# Side-chain edits in a minibinder against a DUF4258 protein

The target was a DUF4258 domain-containing protein, possibly a single domain of it. The site comprised a short helix near the start of the chain, with a neighbouring strand, loops and the beginning of the next helix.

Target sequence: MRNEKITYRLHSVKRMFERKISAEEVRYVLETGEAIEEYPDDTPYPSRLILGCYKGRIIHIVAANNRLDEEIIVITVYEPDPSEWDQECKKRIR

Starting binder, 81 residues: SVEDEFRAFAARQRRSVTTMLAAGVPFGQVALTVYEASNAMMARFSGDSPADRRMRELVKAGLRELLDELVAAEEEDERRR

This is the structural model for those sequences.
């Protein structure tokens, strides 16, 4: 049984389908990935940008953390654009 | 047949969507449920045969249609609030 439940915005699931990213991959990145940016002022809950890698694919996830209900909300999922991120996809180029 | 098996799967998915929406399940969770079910169905037909490829094509097309319908339904629901 998981300690936190994971919920998804509809658009994040549509992005997952478009990019062929499974819920298993999302859970893996949420569990093992590195938070590379923080957005403490996001409403209704603070969110983070998480970097992970699954089977050679680099994935960014924006997720909010509802600590009161022990819930992680997946806001968006994407593969980083190399024109916007450094080689490790950790720092914005511009 | 592939078509018969797909039709049964598609009917089950549409009943599931109807039930979940009637129960007030959030649109994102409904979408995730059908996405996961579709991936599981495609995994059963993961080979290189024409039948397996056809099933995966049908399941993907059906999923795209369902997700588009859910987006539209969410937008309509937001307009009525």
């Amino acid at each position: 049984m998981r300690n936190e439940k994971i919920t998804y915005r509809l658009h994040s699931v549509k992005r997952m389908f478009e990019r062929k990213i499974s819920a298993e991959e999302v859970r893996y990145v949420l569990e093992t990935g590195e938070a590379i940016e923080e957005y403490p002022d996001d409403t209704p809950y603070p969110s983070r940008l998480i970097l992970g890698c699954y089977k050679g694919r680099i994935i960014h996830i924006v997720a909010a953390n509802n600590r009161l209900d022990e819930e992680i909300i997946v806001i968006t999922v994407y593969e980083p654009d190399p024109s916007e991120w450094d080689q490790e996809c950790k720092k914005r180029i511009r | 047949s592939v078509e018969d098996e797909f039709r049964a799967f598609a009917a089950r998915q549409r009943r599931s969507v109807t039930t979940m929406l009637a129960a007030g399940v959030p649109f994102g969770q409904v979408a995730l449920t059908v996405y996961e079910a579709s991936n599981a169905m495609m995994a059963r037909f993961s080979g290189d045969s024409p039948a397996d490829r056809r099933m995966r094509e049908l399941v993907k097309a059906g999923l795209r249609e369902l997700l588009d319908e859910l987006v539209a339904a969410e937008e309509e629901d937001e307009r009525r609030r």

The binder's second helix faced target Tyr8, Val13 and Met16, its third lay along Leu10 and Lys14, and both met Phe17. All structures and outcomes were computed, and none was measured experimentally. Each mutant was compared with the reference, the best design up to that point. Edited residues always belong to the binder.

## Contacts along the second and third helices

The first edit changed glutamate 74 to arginine, where the glutamate had rested against target Leu10. Judged against the reference, the predicted hold was neither firmer nor looser, and the starting design stayed in place. Arg74 also lay against Leu10, suggesting that the contact used the side chain's carbon stem and was indifferent to its charge.

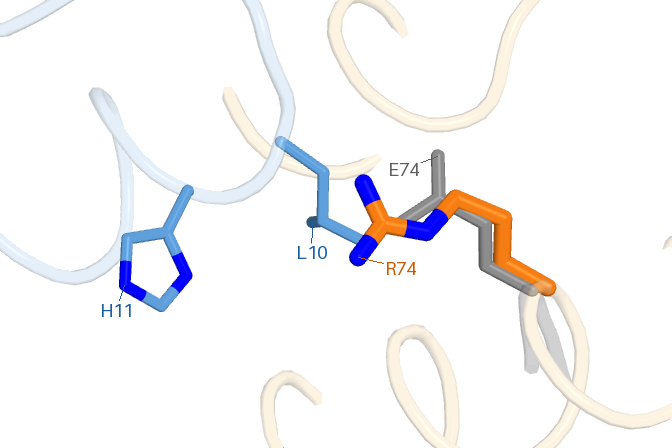
Glutamate 74 to arginine near target Leu10 and His11, with the old side chain gray, the new one orange and target residues blue. Only one of the repeated predictions is pictured each time, with dashes for its possible hydrogen bonds; the text follows the consensus of the predictions, so the two can differ.

The next mutant combined glutamine 29 to isoleucine with glutamate 74 to asparagine. Gln29 had contacted target Thr7 and hydrogen-bonded to the Tyr8 backbone, while Glu74 met Leu10. The predicted consequence was weakened binding, and the pair was dropped. Asn74 still reached Leu10, but Ile29 only grazed Tyr8. The lost hydrogen bond was a plausible cause, although neither edit was tested alone.

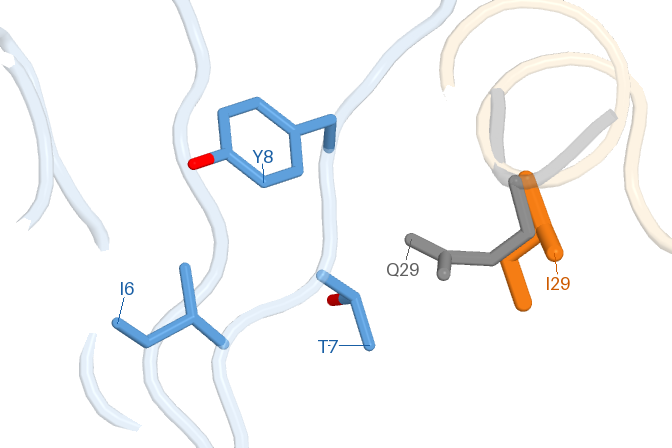
Glutamine 29 to isoleucine beside target Ile6, Thr7 and Tyr8.

Tyrosine 35 to histidine was paired with glutamate 36 to aspartate. Tyr35 had covered target Val13, Met16, Phe17 and Ile21, hydrogen-bonding to the Met16 and Ile21 backbones; Glu36 had touched Ala23 and formed a salt bridge with Arg27. Modelled binding persisted essentially unchanged, as did the reference. His35 retained Val13, Met16 and Phe17, Asp36 scarcely reached Ala23, and binder Leu32 gained contact with Val13. The hydrogen bonds and salt bridge, all lost, appeared dispensable.

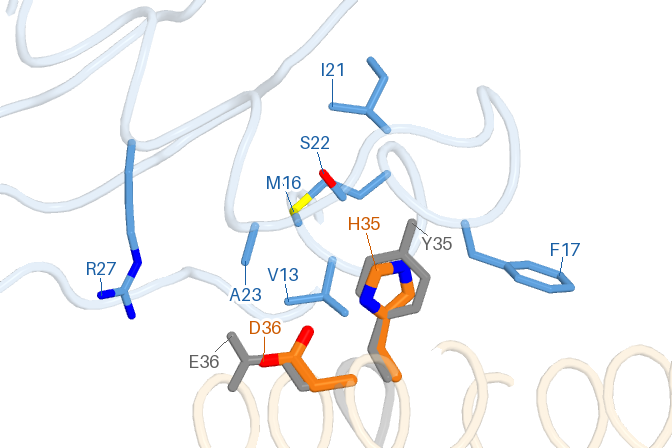
Tyrosine 35 to histidine and glutamate 36 to aspartate, with target Val13, Met16, Phe17, Ile21, Ala23 and Arg27.

Leucine 70, which sat against target Leu10, was changed to alanine. This mutant was predicted to bind worse and was set aside. Ala70 still touched Leu10, but a methyl group presumably buried less of that hydrophobic side chain.

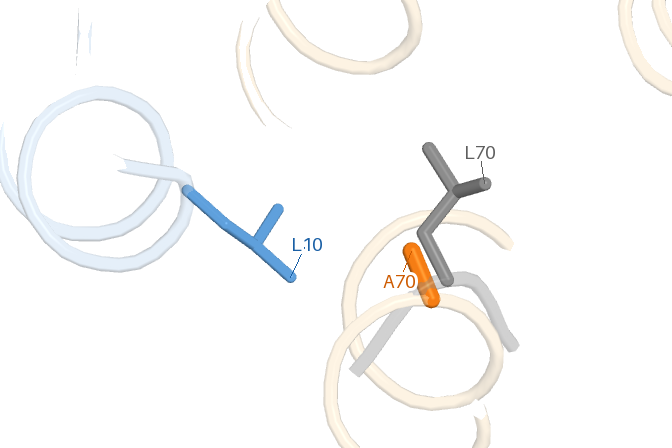
Leucine 70 to alanine opposite target Leu10.

## The surface around target Phe17 and Val13

Lysine 60 to arginine altered a residue that had only brushed target Phe17. The computed hold was firmer, and this mutant became the reference. Arg60 settled against Phe17, despite lying near the similarly charged target Lys20. Its flat guanidinium group may have offered the aromatic ring a broader surface.

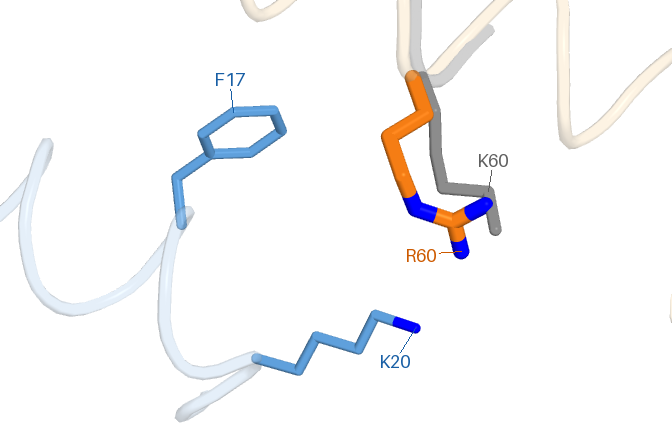
Lysine 60 to arginine near target Phe17 and Lys20.

Leucine 63 to alanine and leucine 70 to serine replaced side chains that had met target Phe17 and Leu10, respectively. Greatly weakened binding was predicted, and both leucines were kept. The smaller residues touched the same partners but probably covered them poorly. Shortening position 70 had already proved costly alone, so the share due to position 63 remained uncertain.

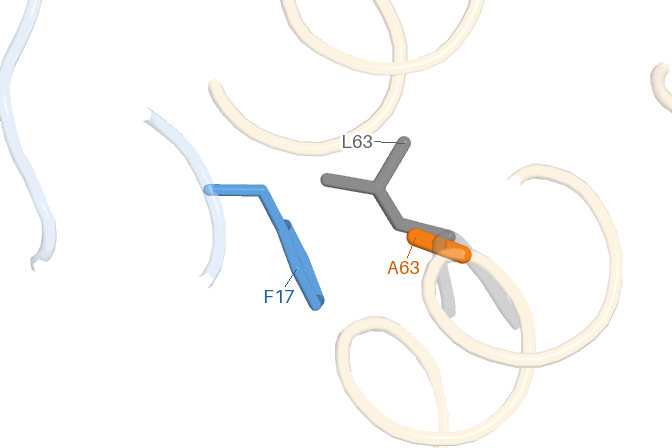
Leucine 63 to alanine opposite target Phe17.

Tyrosine 35 to isoleucine revisited the ring spanning target Val13, Met16, Phe17 and Ile21. Relative to the reference, modelled binding deteriorated sharply, and the edit was discarded. Ile35 made only glancing contact with Val13 and Phe17, though binder Leu32 again picked up Val13. Since histidine had been tolerated without the hydrogen bonds, the likely deficit was a flat ring's reach, which branched isoleucine lacks.

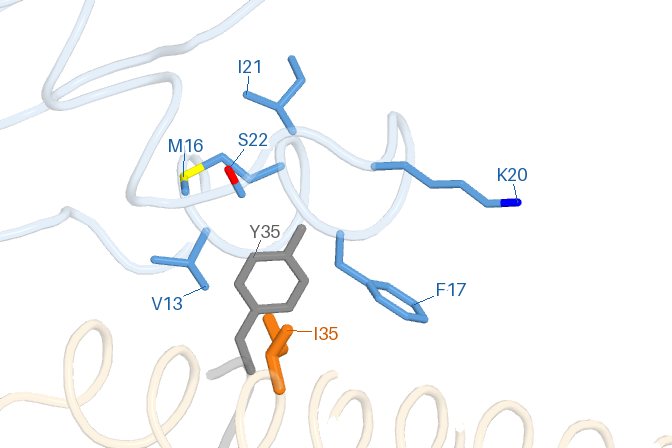
Tyrosine 35 to isoleucine among target Val13, Met16, Phe17 and Ile21.

Leucine 32 to phenylalanine was combined with tyrosine 35 to phenylalanine. Leu32 had contacted target Tyr8, and Tyr35 had its original packing and backbone hydrogen bonds. The mutant was predicted to bind better and became the reference, carrying Arg60 forward. Phe32 spanned Tyr8, Val13 and Ala23, while Phe35 kept Val13, Met16 and Phe17 but gave up Ile21 and the hydrogen bonds. Wider nonpolar coverage was the likely benefit, though neither edit could be credited separately.

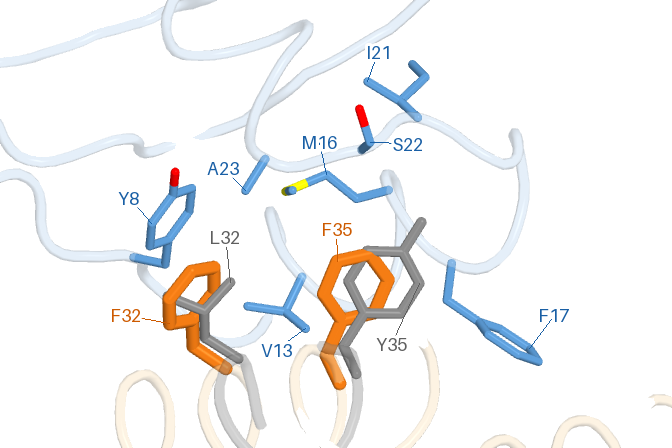
Leucine 32 and tyrosine 35 to phenylalanine, with target Tyr8, Val13, Met16, Phe17 and Ala23.

## The third helix and its neighbours

Glutamate 57 to alanine affected a residue with no consistent target contact. The expected hold was about as firm as before, and the edit was not adopted. Ala57 likewise had no steady partner, as suited a position outside the interface.

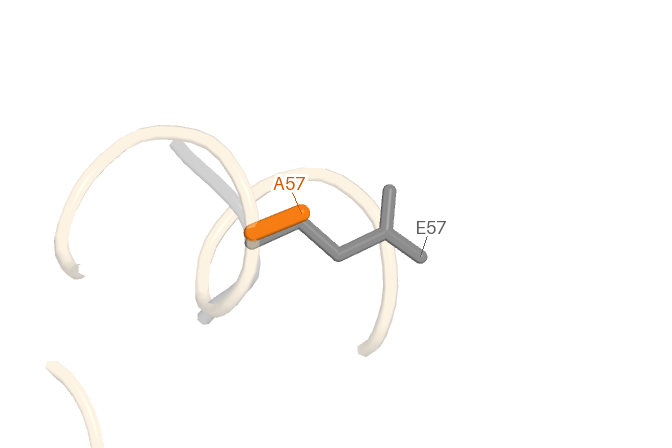
Glutamate 57 to alanine, with no target residue close enough to be drawn.

Arginine 64, which flanked target Phe17, was changed to histidine. The predicted consequence was preserved binding, leaving the reference as it was. His64 maintained the contact, so arginine's length and full positive charge seemed unnecessary.

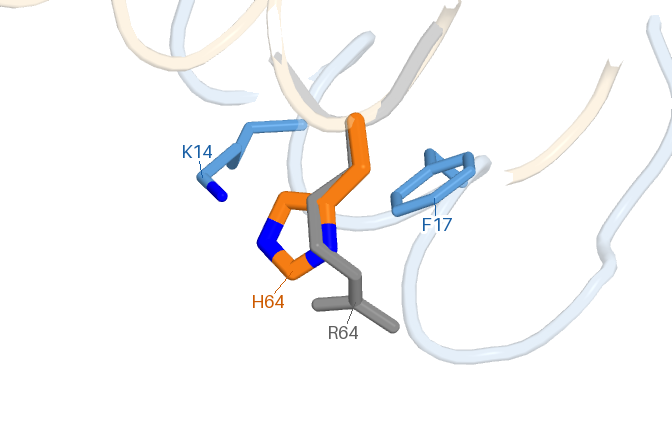
Arginine 64 to histidine near target Lys14 and Phe17.

Glycine 28 to valine accompanied arginine 60 to serine. Gly28 had lightly touched target Tyr8, Arg9, Leu10 and Val13. In the current reference, Arg60 lay against Phe17 and Lys20 and hydrogen-bonded to the Phe17 backbone. Computed binding deteriorated severely, and the pair was rejected. No reliable pose emerged, so new contacts could not be assigned. Valine may have crowded a close approach that glycine allowed, but its effect was not isolated.

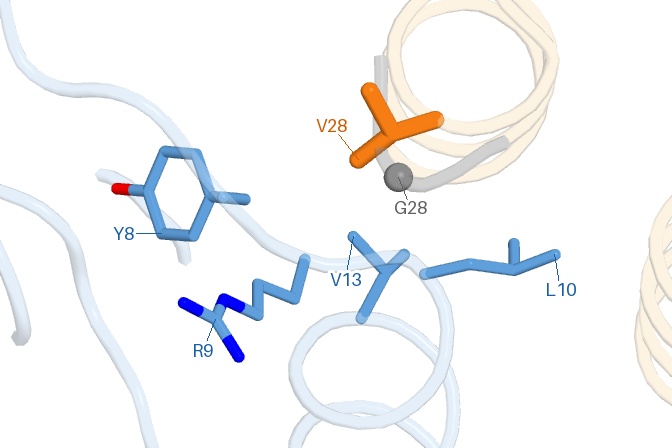
Glycine 28 to valine beside target Tyr8, Arg9, Leu10 and Val13.

Arginine 60 to isoleucine then changed the residue meeting target Phe17 and Lys20 on its own. The mutant was predicted to bind about equally, and arginine stayed. Ile60 contacted Phe17 without the backbone hydrogen bond, which suggested that this bond contributed little, or that relief of the repulsion from Lys20 offset it.

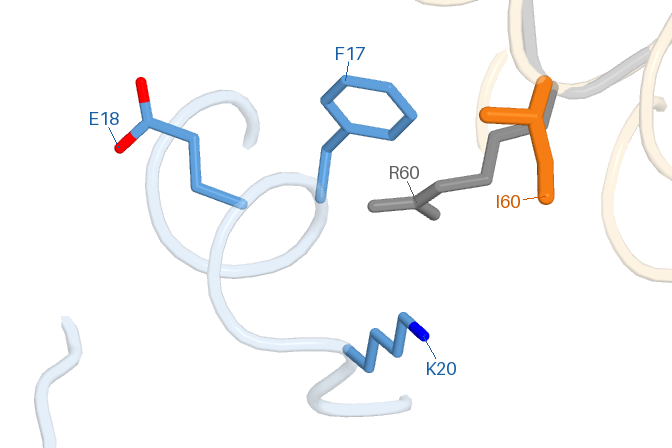
Arginine 60 to isoleucine near target Phe17, Glu18 and Lys20.

Alanine 31 to leucine and leucine 67 to tyrosine enlarged residues that had rested on target Val13 and Phe17, respectively. The predicted hold was far looser, and neither edit was kept. The mutant could not be placed on the target with confidence. Either larger side chain might have overfilled the centre of the interface.

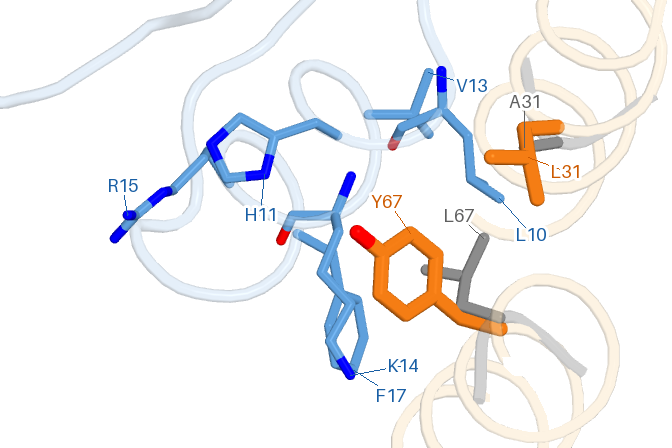
Leucine 67 to tyrosine and alanine 31 to leucine, laid onto the earlier design's pose, with target Leu10, Val13, Lys14 and Phe17.

## Positions facing target Tyr8, Leu10 and Phe17

Phenylalanine 32 to tryptophan was paired with leucine 70 to methionine. Phe32 had bridged target Tyr8, Val13 and Ala23, and Leu70 had met Leu10. Weakened binding was the modelled result, so the reference stood. Trp32 kept those partners and added Met16, while Met70 still touched Leu10. The contacts did not explain the loss.

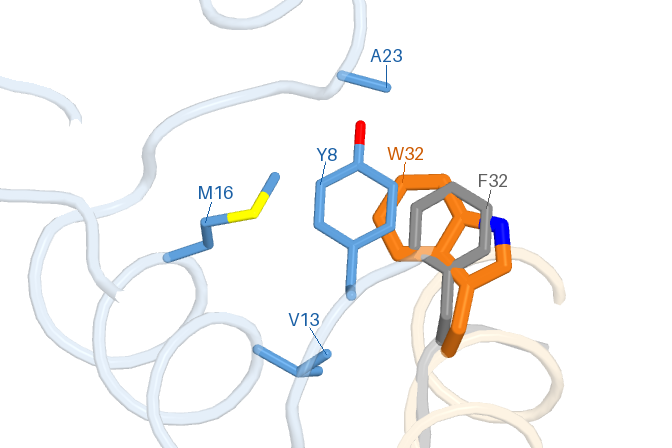
Phenylalanine 32 to tryptophan among target Tyr8, Val13, Met16 and Ala23.

Arginine 60 to glutamate reversed the charge of the side chain lying against target Phe17 and Lys20. Predicted binding remained much the same, and the edit was not carried forward. Glu60 kept contact with Phe17 and formed a salt bridge with Lys20, but lost the backbone hydrogen bond. Exposed salt bridges often yield little because water competes for both charges.

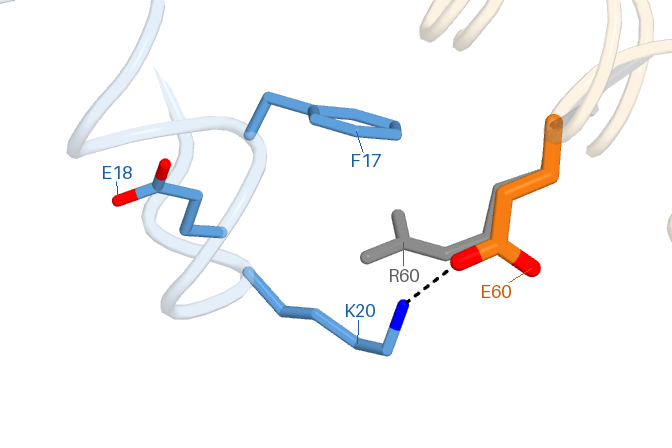
Arginine 60 to glutamate near target Phe17, Glu18 and Lys20.

Arginine 60 to lysine restored the starting residue at this contact with target Phe17 and Lys20. The mutant was expected to bind about as well, and the reference kept arginine. Lys60 again only skimmed Phe17. The contacts did not explain why arginine's earlier advantage had faded; it may have mattered less once Phe32 and Phe35 were present.

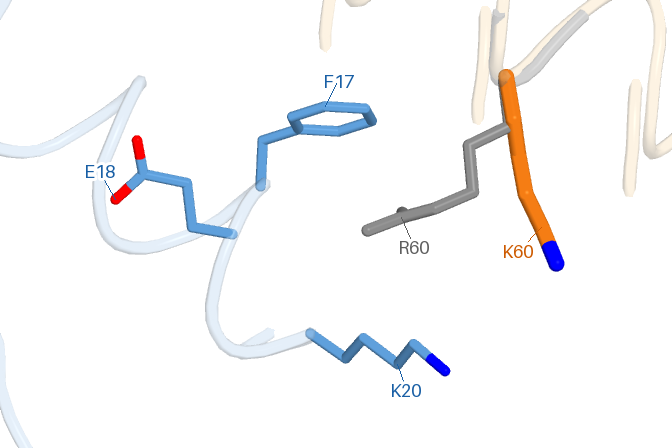
Arginine 60 to lysine beside target Phe17, Glu18 and Lys20.

Leucine 67 to proline came with aspartate 68 to serine. Leu67 had pressed against target Phe17, and Asp68 had formed a salt bridge with Lys14. The computed hold was much looser, and the mutant was discarded. It gave no dependable pose. Proline, which lacks a backbone amide hydrogen, probably disrupted the helix, although loss of the acidic partner for Lys14 could also have contributed.

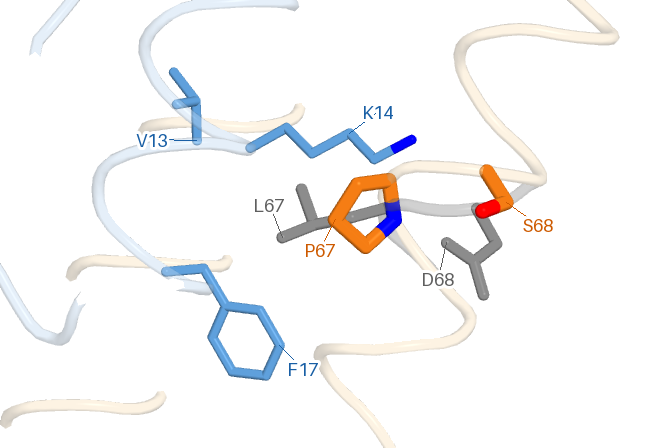
Leucine 67 to proline and aspartate 68 to serine near target Val13, Lys14 and Phe17.

Glutamine 29 to leucine was combined with phenylalanine 32 to tyrosine. Gln29 had engaged target Thr7 and the Tyr8 backbone, and Phe32 had covered Tyr8, Val13 and Ala23. The predicted consequence was weaker binding, and both edits were dropped. Leu29 hardly reached Tyr8, and Tyr32 kept Tyr8 and Ala23 but lost Val13. Either loss could have been responsible, though the first echoed the isoleucine mutant at position 29.

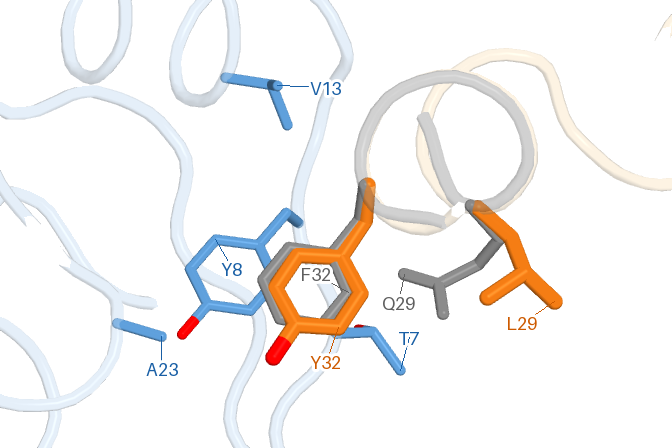
Phenylalanine 32 to tyrosine and glutamine 29 to leucine, with target Thr7, Tyr8, Val13 and Ala23.

Arginine 64, bordering target Phe17, was changed to lysine. Modelled binding was essentially unchanged, and arginine was retained. Lys64 preserved the contact, as histidine had, suggesting that several side chains could cover this side of the ring.

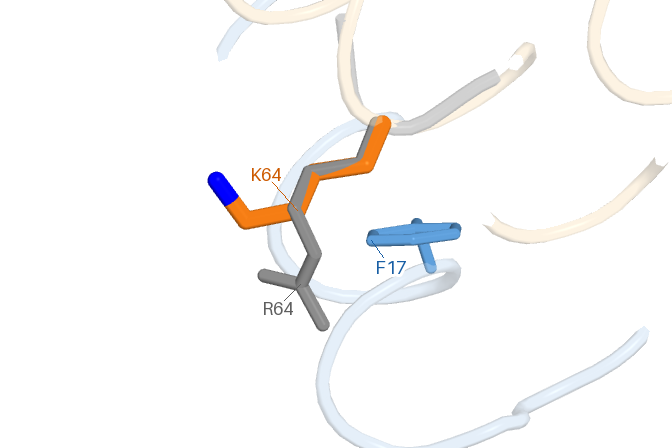
Arginine 64 to lysine opposite target Phe17.

## What the target asks of a binder

The best design carried leucine 32 to phenylalanine, tyrosine 35 to phenylalanine and lysine 60 to arginine. It had a confidently modelled interface and was predicted to bind far better than the start.

Final binder: SVEDEFRAFAARQRRSVTTMLAAGVPFGQVAFTVFEASNAMMARFSGDSPADRRMRELVRAGLRELLDELVAAEEEDERRR

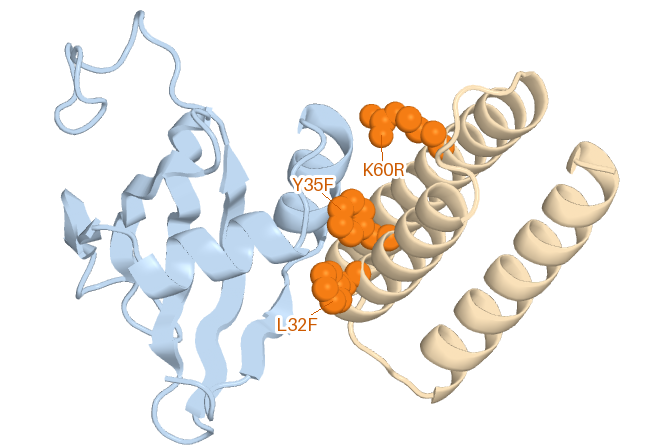
The final complex, with the target pale blue, the binder pale orange and side chains that differ from the start as orange spheres.

The predictions favored close hydrophobic coverage of target Leu10, Val13 and Phe17. On the binder, this meant an aromatic ring at position 35, best as phenylalanine together with Phe32, and leucine at 70. Evidence from paired edits also supported keeping Leu63 and Leu67 against Phe17, small residues at 28 and 31, and Gln29 for the target's Tyr8 backbone. Asp68 paired with target Lys14, but its value was never isolated.

Binder positions 57, 60, 64 and 74 tolerated changes in chemistry, with arginine at 60 helping only before the phenylalanines were introduced. The predictions argued against isoleucine at 35 and alanine at 70 and, less directly, against added bulk at 28, 31 or 67, rings larger than phenylalanine at 32, and proline within the third helix.